Nanobody substitutions against a SiaC family protein

The target is a SiaC family regulatory phosphoprotein domain-containing protein from Pseudomonadota.

Target sequence: MDNLYIAATTTSPEIDFQFDQNVLTFRGESYPENAAAFYAPVIEQLRAYLASCRDVVITVEVTLTYFNSSSTKMLFSVFDALDQAASAGNQVLVRWFRDAEDETILEFGEELQADFTAIQFTDCPVAT

Starting nanobody, numbered sequentially: EVQLVESGGGLVQAGGSLRLSCVASGITNHSFGNAWYRQPPGNERDWVATIWDDFIFEADSVKGRFTVSRDNAKNTLYLQMNSLEPEDTATYYCWDFEELIWGQGTLVTVSS

Predicted structure:
């Protein structure tokens, strides 16, 4: 399947899913007015990719500096798909990049980690 | 072939209630997400509400008045509309995020 690239806008993040390299990247800020309209096609492509994965290592890099409550709900759906792929025998490595002093993003990462135990979640604080 | 058919539209007085239905036919799997949109006369189609998995999202203009729900056994999406206002007058459409299809629409007219 073809790689997925969506350029960032003022309200939505860059999506860079290099399926041919098993590297999935989210970068920027996420507060689209209609979060499901932005994330649904992303999640559909992700689910199709993950359904084709057998015993692979998948790297997920998340650098989201802000996200609204609607985006967090859709991100739960993203991480649920990743967790299911990990439970099915893949190795899913999530790198969670944040400002070291951003406790809100830290706390959301901890919530994801608690809910999705099959993925390998690494908190990556960056000093600024 | 998957088709969506909306029903339940009609004429209602301001302050009244309506329940819209959207029945999906030809579906063999339940969709992860469905939405309601509306198109007021002479205007563009506006988002109203979404149900995605177990999450519900509502446009600010309808919060507290409209409720979206889904019966997966019947392949039916619902929109319960309460405290209707003349500004709610529109053709209401359902949308399926997996099949990427629209219904034909059902007209709701709210009189003062």
């Amino acid at each position: 399947m073809d790689n997925l690239y969506i350029a960032a806008t003022t309200t939505s993040p860059e999506i860079d899913f290099q399926f041919d390299q098993n590297v999935l990247t989210f970068r920027g800020e996420s507060y689209p007015e209609n979060a499901a309209a932005f994330y649904a096609p992303v999640i559909e492509q992700l689910r199709a990719y993950l359904a084709s994965c057998r015993d692979v290592v998948i790297t997920v890099e998340v650098t989201l500096t802000y996200f609204n409550s609607s985006s967090t709900k859709m991100l739960f759906s993203v991480f649920d798909a990743l967790d299911q792929a990990a439970s099915a025998g893949n190795q899913v490595l999530v790198r969670w990049f944040r400002d070291a002093e951003d406790e809100t993003i830290l706390e959301f990462g901890e919530e994801l980690q608690a809910d999705f135990t099959a993925i390998q979640f690494t908190d990556c604080p960056v000093a600024t | 072939e998957v088709q969506l058919v909306e029903s339940g539209g009609g004429l209602v007085q301001a302050g009244g209630s309506l329940r819209l239905s959207c029945v999906a036919s030809g579906i063999t799997n339940h969709s992860f997400g469905n939405a309601w949109y509306r198109q007021p006369p002479g205007n563009e189609r506006d988002w109203v509400a979404t149900i995605w998995d177990d999450f519900i999202f509502e446009a600010d203009s309808v919060k507290g008045r409209f409720t979206v729900s889904r019966d997966n056994a019947k392949n039916t999406l619902y929109l319960q509309m309460n405290s209707l206002e003349p500004e709610d007058t529109a053709t209401y459409y359902c949308w399926d995020f997996e099949e990427l299809i629209w219904g034909q629409g059902t007209l709701v007219t709210v009189s003062s």

All structures, and all effects on binding, are computed rather than measured.

With L100->W in CDR3, the binder's predicted hold on the target loosens. The starting leucine only grazes target E44, and the tryptophan design cannot be placed reliably, so the contacts do not explain the loss.

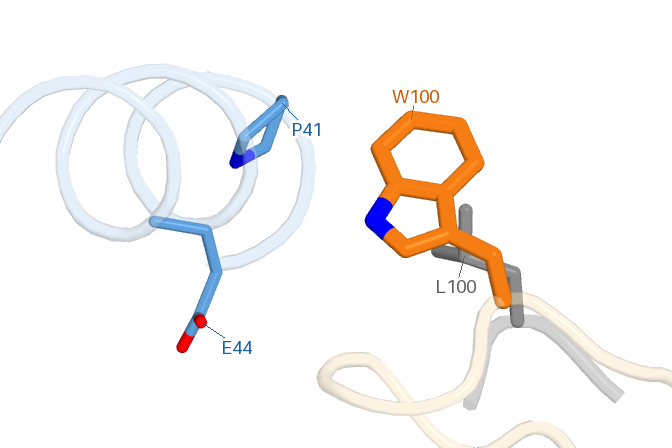
L100->W near target P41 and E44, with the old side chain gray, the new one orange and target residues blue. Throughout, dashed lines are the polar contacts of just the one model drawn; the discussion ignores those that don't recur across predictions.

If the binder takes L100->F instead, the complex is expected to form less readily. Again no dependable pose emerges. Together, the two designs suggest that an aromatic ring is a poor fit at this edge of the interface.

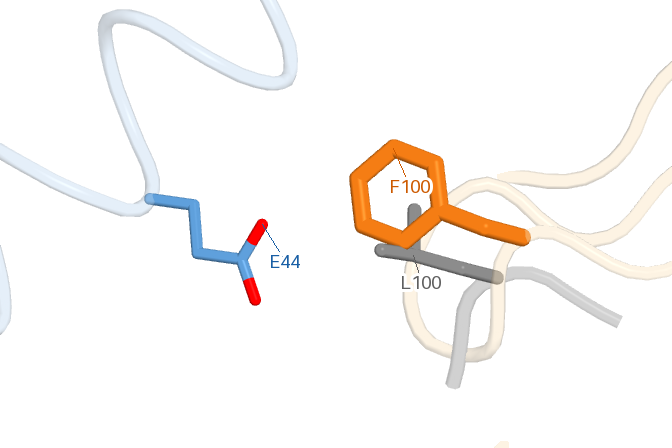
L100->F beside target E44.

Under W52->Y in CDR2, predicted binding is better, and this design becomes the current lead. The tryptophan rests against target A40, I43 and M74 and hydrogen-bonds to S77. Tyrosine packs against all four and trades the S77 bond for hydrogen bonds to target E44 and R47. It probably suits this site because its ring covers the nonpolar patch while its hydroxyl can engage the charged border.

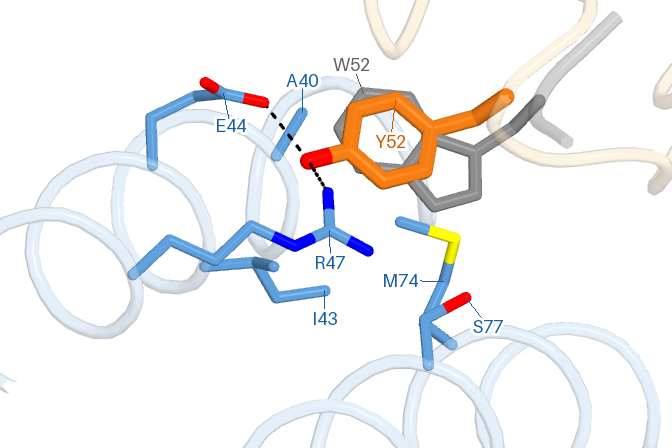
W52->Y among target A40, I43, E44, R47, M74 and S77.

The Y52->R substitution is predicted to leave the binder far less able to bind. No reliable pose replaces the tyrosine's packing and hydrogen bonds. Arginine lacks the ring and would bring a positive charge near target R47, either of which could hurt.

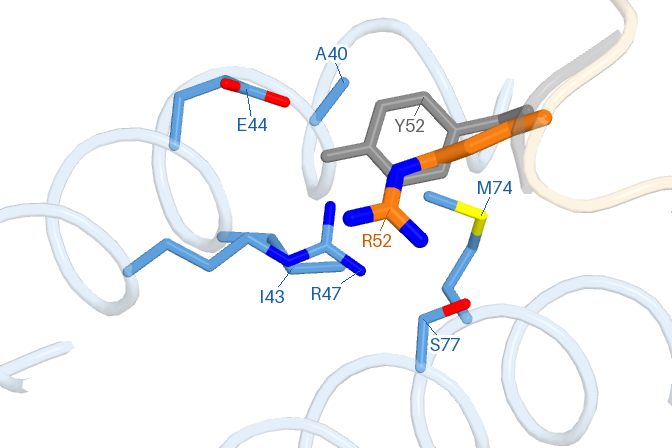
Y52->R overlaid on the lead's pose, with target A40, I43, E44, R47, M74 and S77.

For F32->M in CDR1, the takeaway is that modelled binding holds about steady. Phenylalanine lies against target R47, and methionine touches both R47 and E44. The added contact brings no evident benefit, and the lead keeps F32.

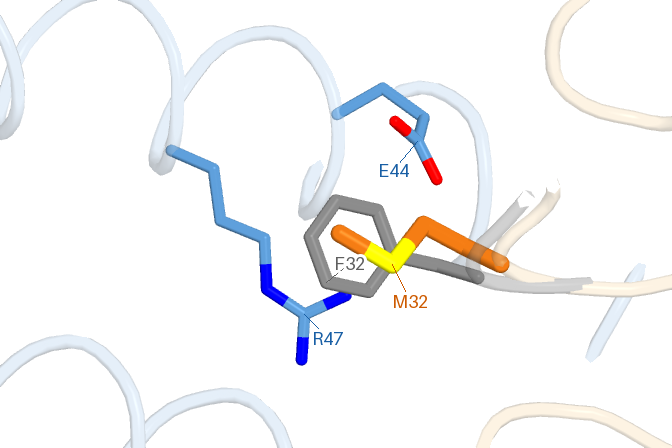
F32->M beside target E44 and R47.

Pairing F32->M with Y52->L amounts to a large predicted loss for binding. The design has no trustworthy pose to compare with the lead's contacts. Since F32->M alone is roughly neutral, the likely cause is the leucine, which offers neither tyrosine's flat ring nor its hydroxyl.

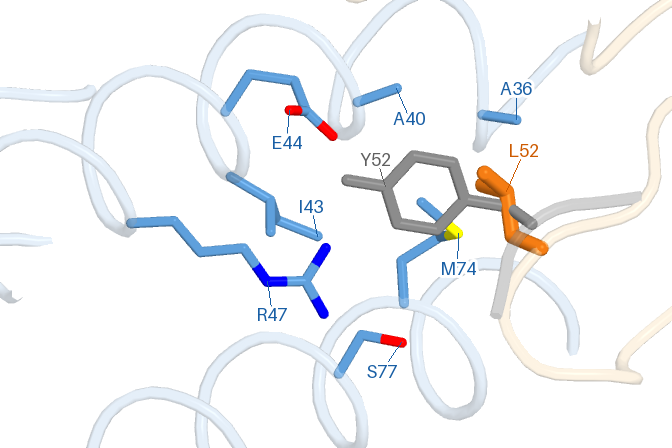
Y52->L overlaid on the lead's pose, with target A36, A40, I43, E44, R47, M74 and S77.

With F32->E, the binder's computed hold is essentially unchanged. Packing against target R47 gives way to a salt bridge with it, plus contact with target E44. That nearby negative charge and the cost of shedding water may offset the new pairing. F32 stays in the lead.

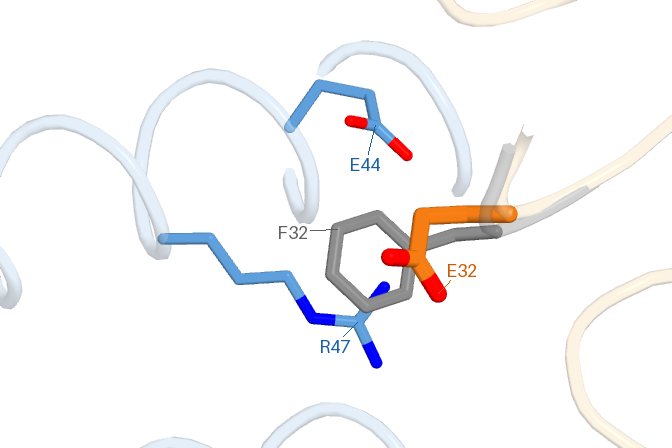
F32->E beside target E44 and R47.

If the binder undergoes Y52->I, the complex is predicted to form far less readily, and its geometry becomes uncertain. Isoleucine is nonpolar like target I43 and M74, but its side chain cannot hydrogen-bond to target E44 or R47. Hydrophobicity alone appears insufficient here.

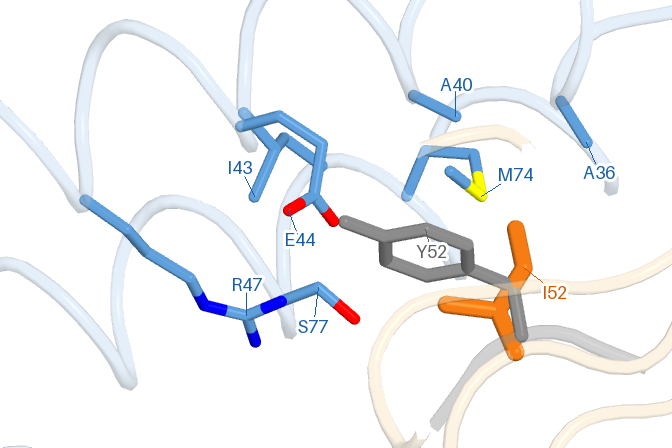
Y52->I overlaid on the lead's pose, with target A36, A40, I43, E44, R47, M74 and S77.

Under F57->W in CDR2, modelled binding is far worse. The lead's phenylalanine nestles against target A36, S70, K73 and M74, whereas the tryptophan design finds no convincing placement. The larger ring may not fit among these neighbours.

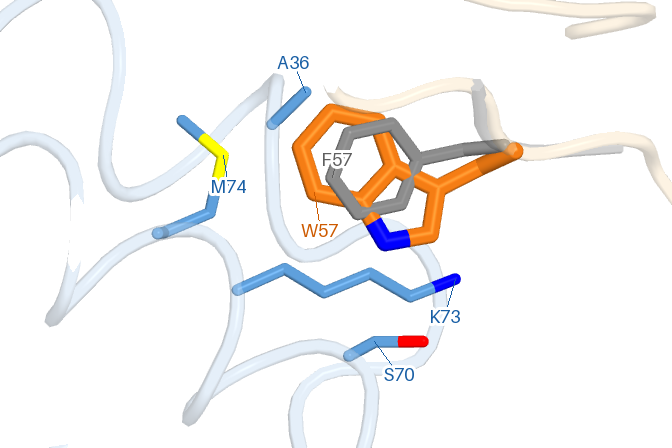
F57->W overlaid on the lead's pose, with target A36, S70, K73 and M74.

Combining Y52->Q and F57->Y is expected to leave the binder much less able to bind. Both original rings touch target M74, and the new design has no reliable pose. One substitution removes a ring and the other adds a hydroxyl at a packed site, but their effects cannot be separated.

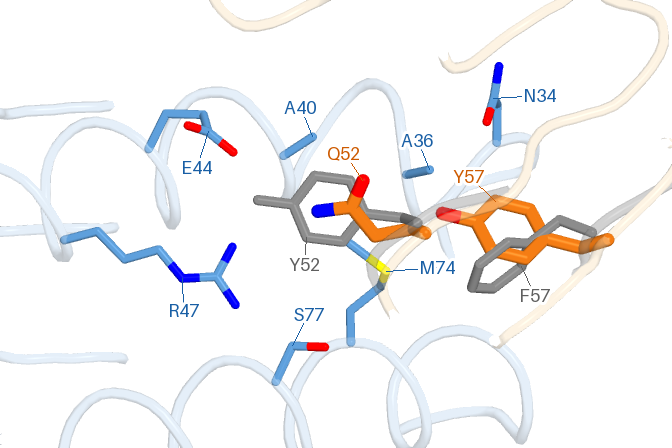
Y52->Q and F57->Y overlaid on the lead's pose, with target N34, A36, A40, E44, R47, M74 and S77.

For F32->H with F57->Y, the upshot is that predicted binding deteriorates sharply. The pose is too uncertain to show what replaces the packing of F32 on target R47, or of F57 around target S70 and M74. Binder position 32 tolerates methionine and glutamate, which casts suspicion on the added hydroxyl at 57, though neither substitution is tested alone.

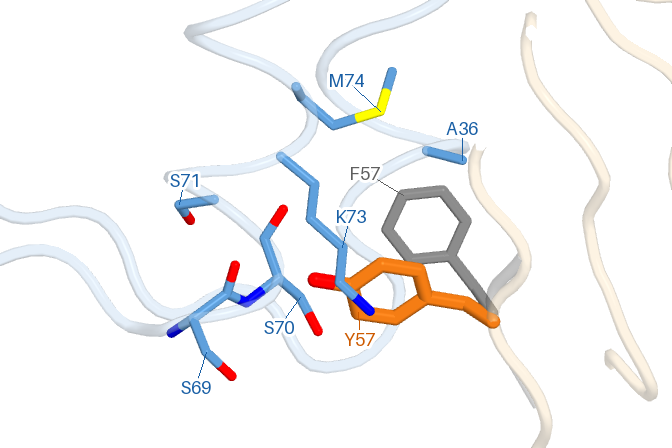
F57->Y overlaid on the lead's pose, with target A36, S69, S70, S71, K73 and M74.

T50->I in CDR2 comes out as a large loss for computed binding. Threonine sits against target A36, and the isoleucine design cannot be positioned with confidence. The spot may lack room for a larger side chain, or may depend on threonine's polarity.

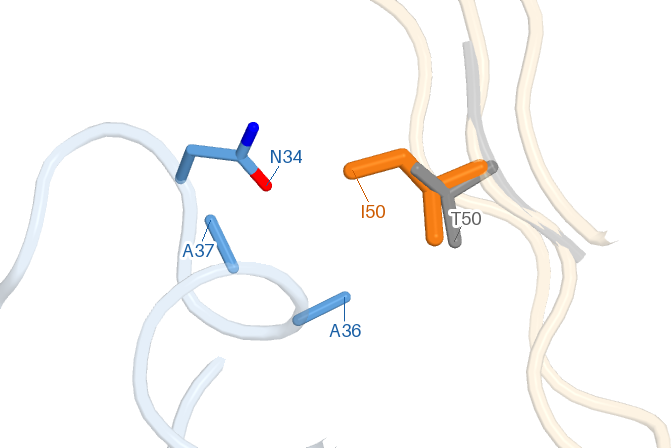
T50->I overlaid on the lead's pose, with target N34, A36 and A37.

With F55->L in CDR2, the predicted hold loosens greatly. Phenylalanine leans on target K73 and F76, while leucine yields no dependable pose. Lost aromatic packing is one possibility, but this design does not establish that a ring is required.

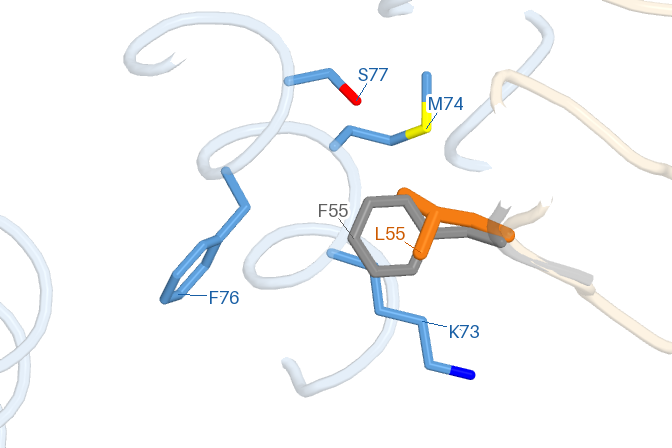
F55->L near target K73, M74, F76 and S77.

If the binder takes F55->S together with E98->R in CDR3, the complex is expected to form more readily. This design becomes the current lead, retaining Y52. Serine keeps contact with target K73 but gives up F76. In the previous lead, binder E98 sits near the like-charged target E44, and arginine turns that encounter into a salt bridge. Exchanging repulsion for attraction is a plausible benefit, but neither substitution is isolated, so the gain belongs to the pair.

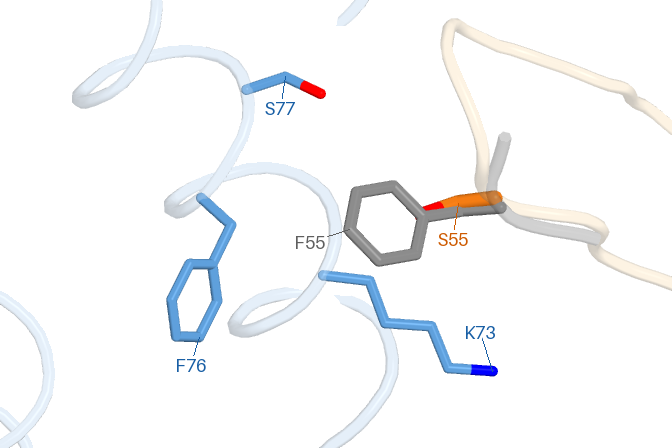
F55->S near target K73, F76 and S77.

Under F97->L in CDR3, computed binding is much worse. Phenylalanine covers target A40, whereas leucine touches target A36 instead. Elsewhere, binder Y37 gains a hydrogen bond to target N34, binder W47 meets target E33, and binder I56 makes a backbone hydrogen bond with target K73. These additions do not compensate, suggesting that the ring over A40 helps seat the binder.

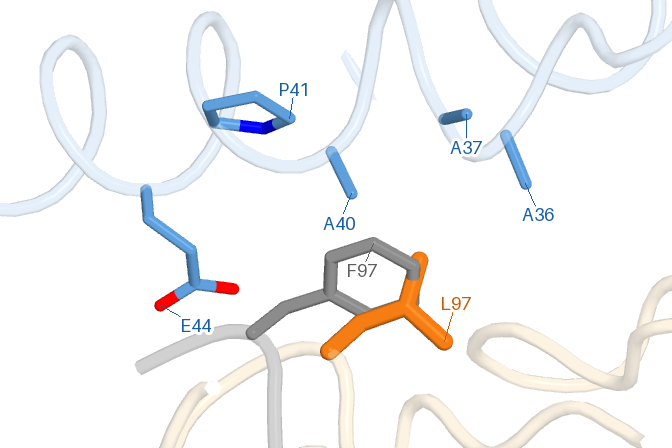
F97->L near target A36, A37, A40, P41 and E44.

Y52->L, made alone on the current lead, is predicted to leave the binder far less able to bind. No credible pose takes the place of tyrosine's packing on target A40, I43 and M74 and its bonds to E44 and R47. This supports the earlier inference against leucine here.

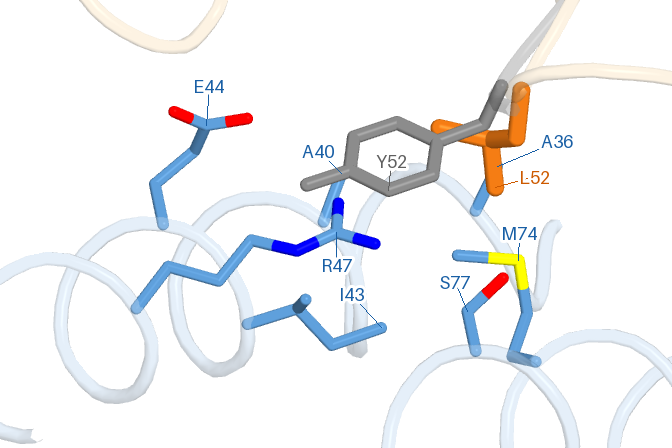
Y52->L overlaid on the lead's pose, with target A36, A40, I43, E44, R47, M74 and S77.

For D53->S with F57->L, the result is that modelled binding deteriorates severely, leaving the pose unresolved. Binder D53 forms a salt bridge with target R47 and a hydrogen bond with target S77. Serine removes that charge, while leucine removes the ring lying against target A36, S70, K73 and M74. Either could account for the decline.

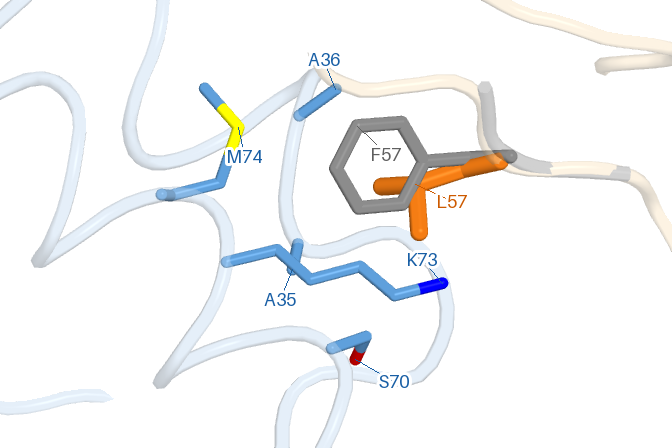
F57->L overlaid on the lead's pose, with target A35, A36, S70, K73 and M74.

F32->W with I56->N registers as a large predicted loss for binding. Tryptophan keeps the contact with target R47 and adds E44. Isoleucine only brushes target K73, whereas the asparagine design has a backbone hydrogen bond there. These contacts do not explain the loss, and neither substitution can be singled out.

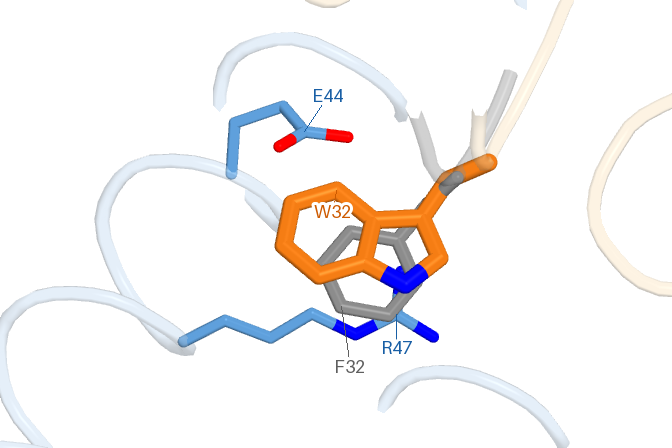
F32->W beside target E44 and R47.

With Y52->F and F57->N, the binder's modelled hold loosens drastically, and no reliable placement remains. Phenylalanine lacks the hydroxyl available for bonding to target E44 and R47, and asparagine puts a small polar group where a ring meets target M74. Both may contribute, so the hydroxyl's own value remains untested.

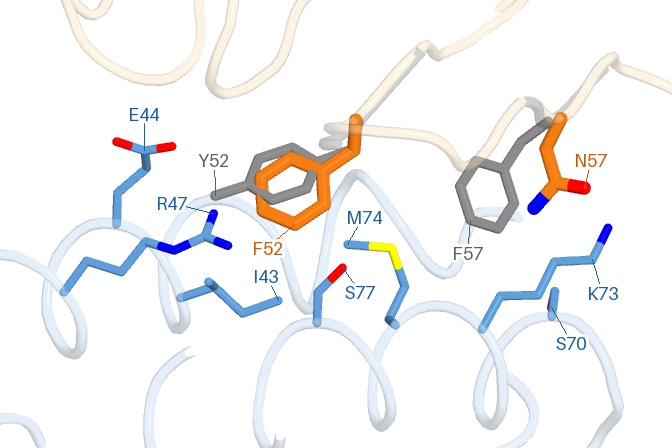
Y52->F and F57->N overlaid on the lead's pose, with target I43, E44, R47, S70, K73, M74 and S77.

The best design overall carries W52->Y, F55->S and E98->R. It is predicted to bind far better than the starting nanobody, with moderate confidence in the modelled interface.

Final sequence: EVQLVESGGGLVQAGGSLRLSCVASGITNHSFGNAWYRQPPGNERDWVATIYDDSIFEADSVKGRFTVSRDNAKNTLYLQMNSLEPEDTATYYCWDFRELIWGQGTLVTVSS

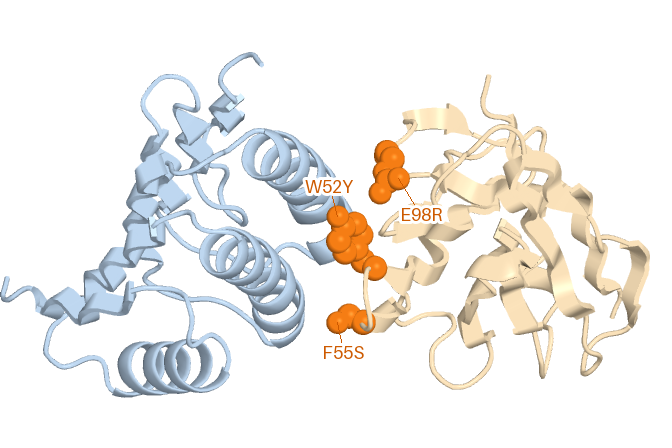
The final complex, with the target pale blue, the binder pale orange and the substituted side chains as orange spheres.

Against this target, the predictions favor a core of well-fitted aromatic rings on the binder. Y52 covers target A40, I43 and M74 while hydrogen-bonding to E44 and R47. Binder F57 lies against target A36, S70, K73 and M74, and binder F97 covers target A40. Alongside them, the binder's small T50 meets target A36 and its framework W47 meets target N34.

Around that core, the favored design pairs opposite charges: binder D53 with target R47, and binder R98 with target E44. Support for R98 comes only together with serine at 55, and D53 is never changed alone. Binder position 32 is more permissive, accepting phenylalanine, methionine or glutamate about equally.

The predictions argue against aliphatic side chains or arginine at binder position 52, tryptophan at 57, isoleucine at 50, leucine at 55 or 97, and phenylalanine or tryptophan at 100. They also caution against judging a design by added contacts alone, since these can accompany unchanged or much weaker predicted binding.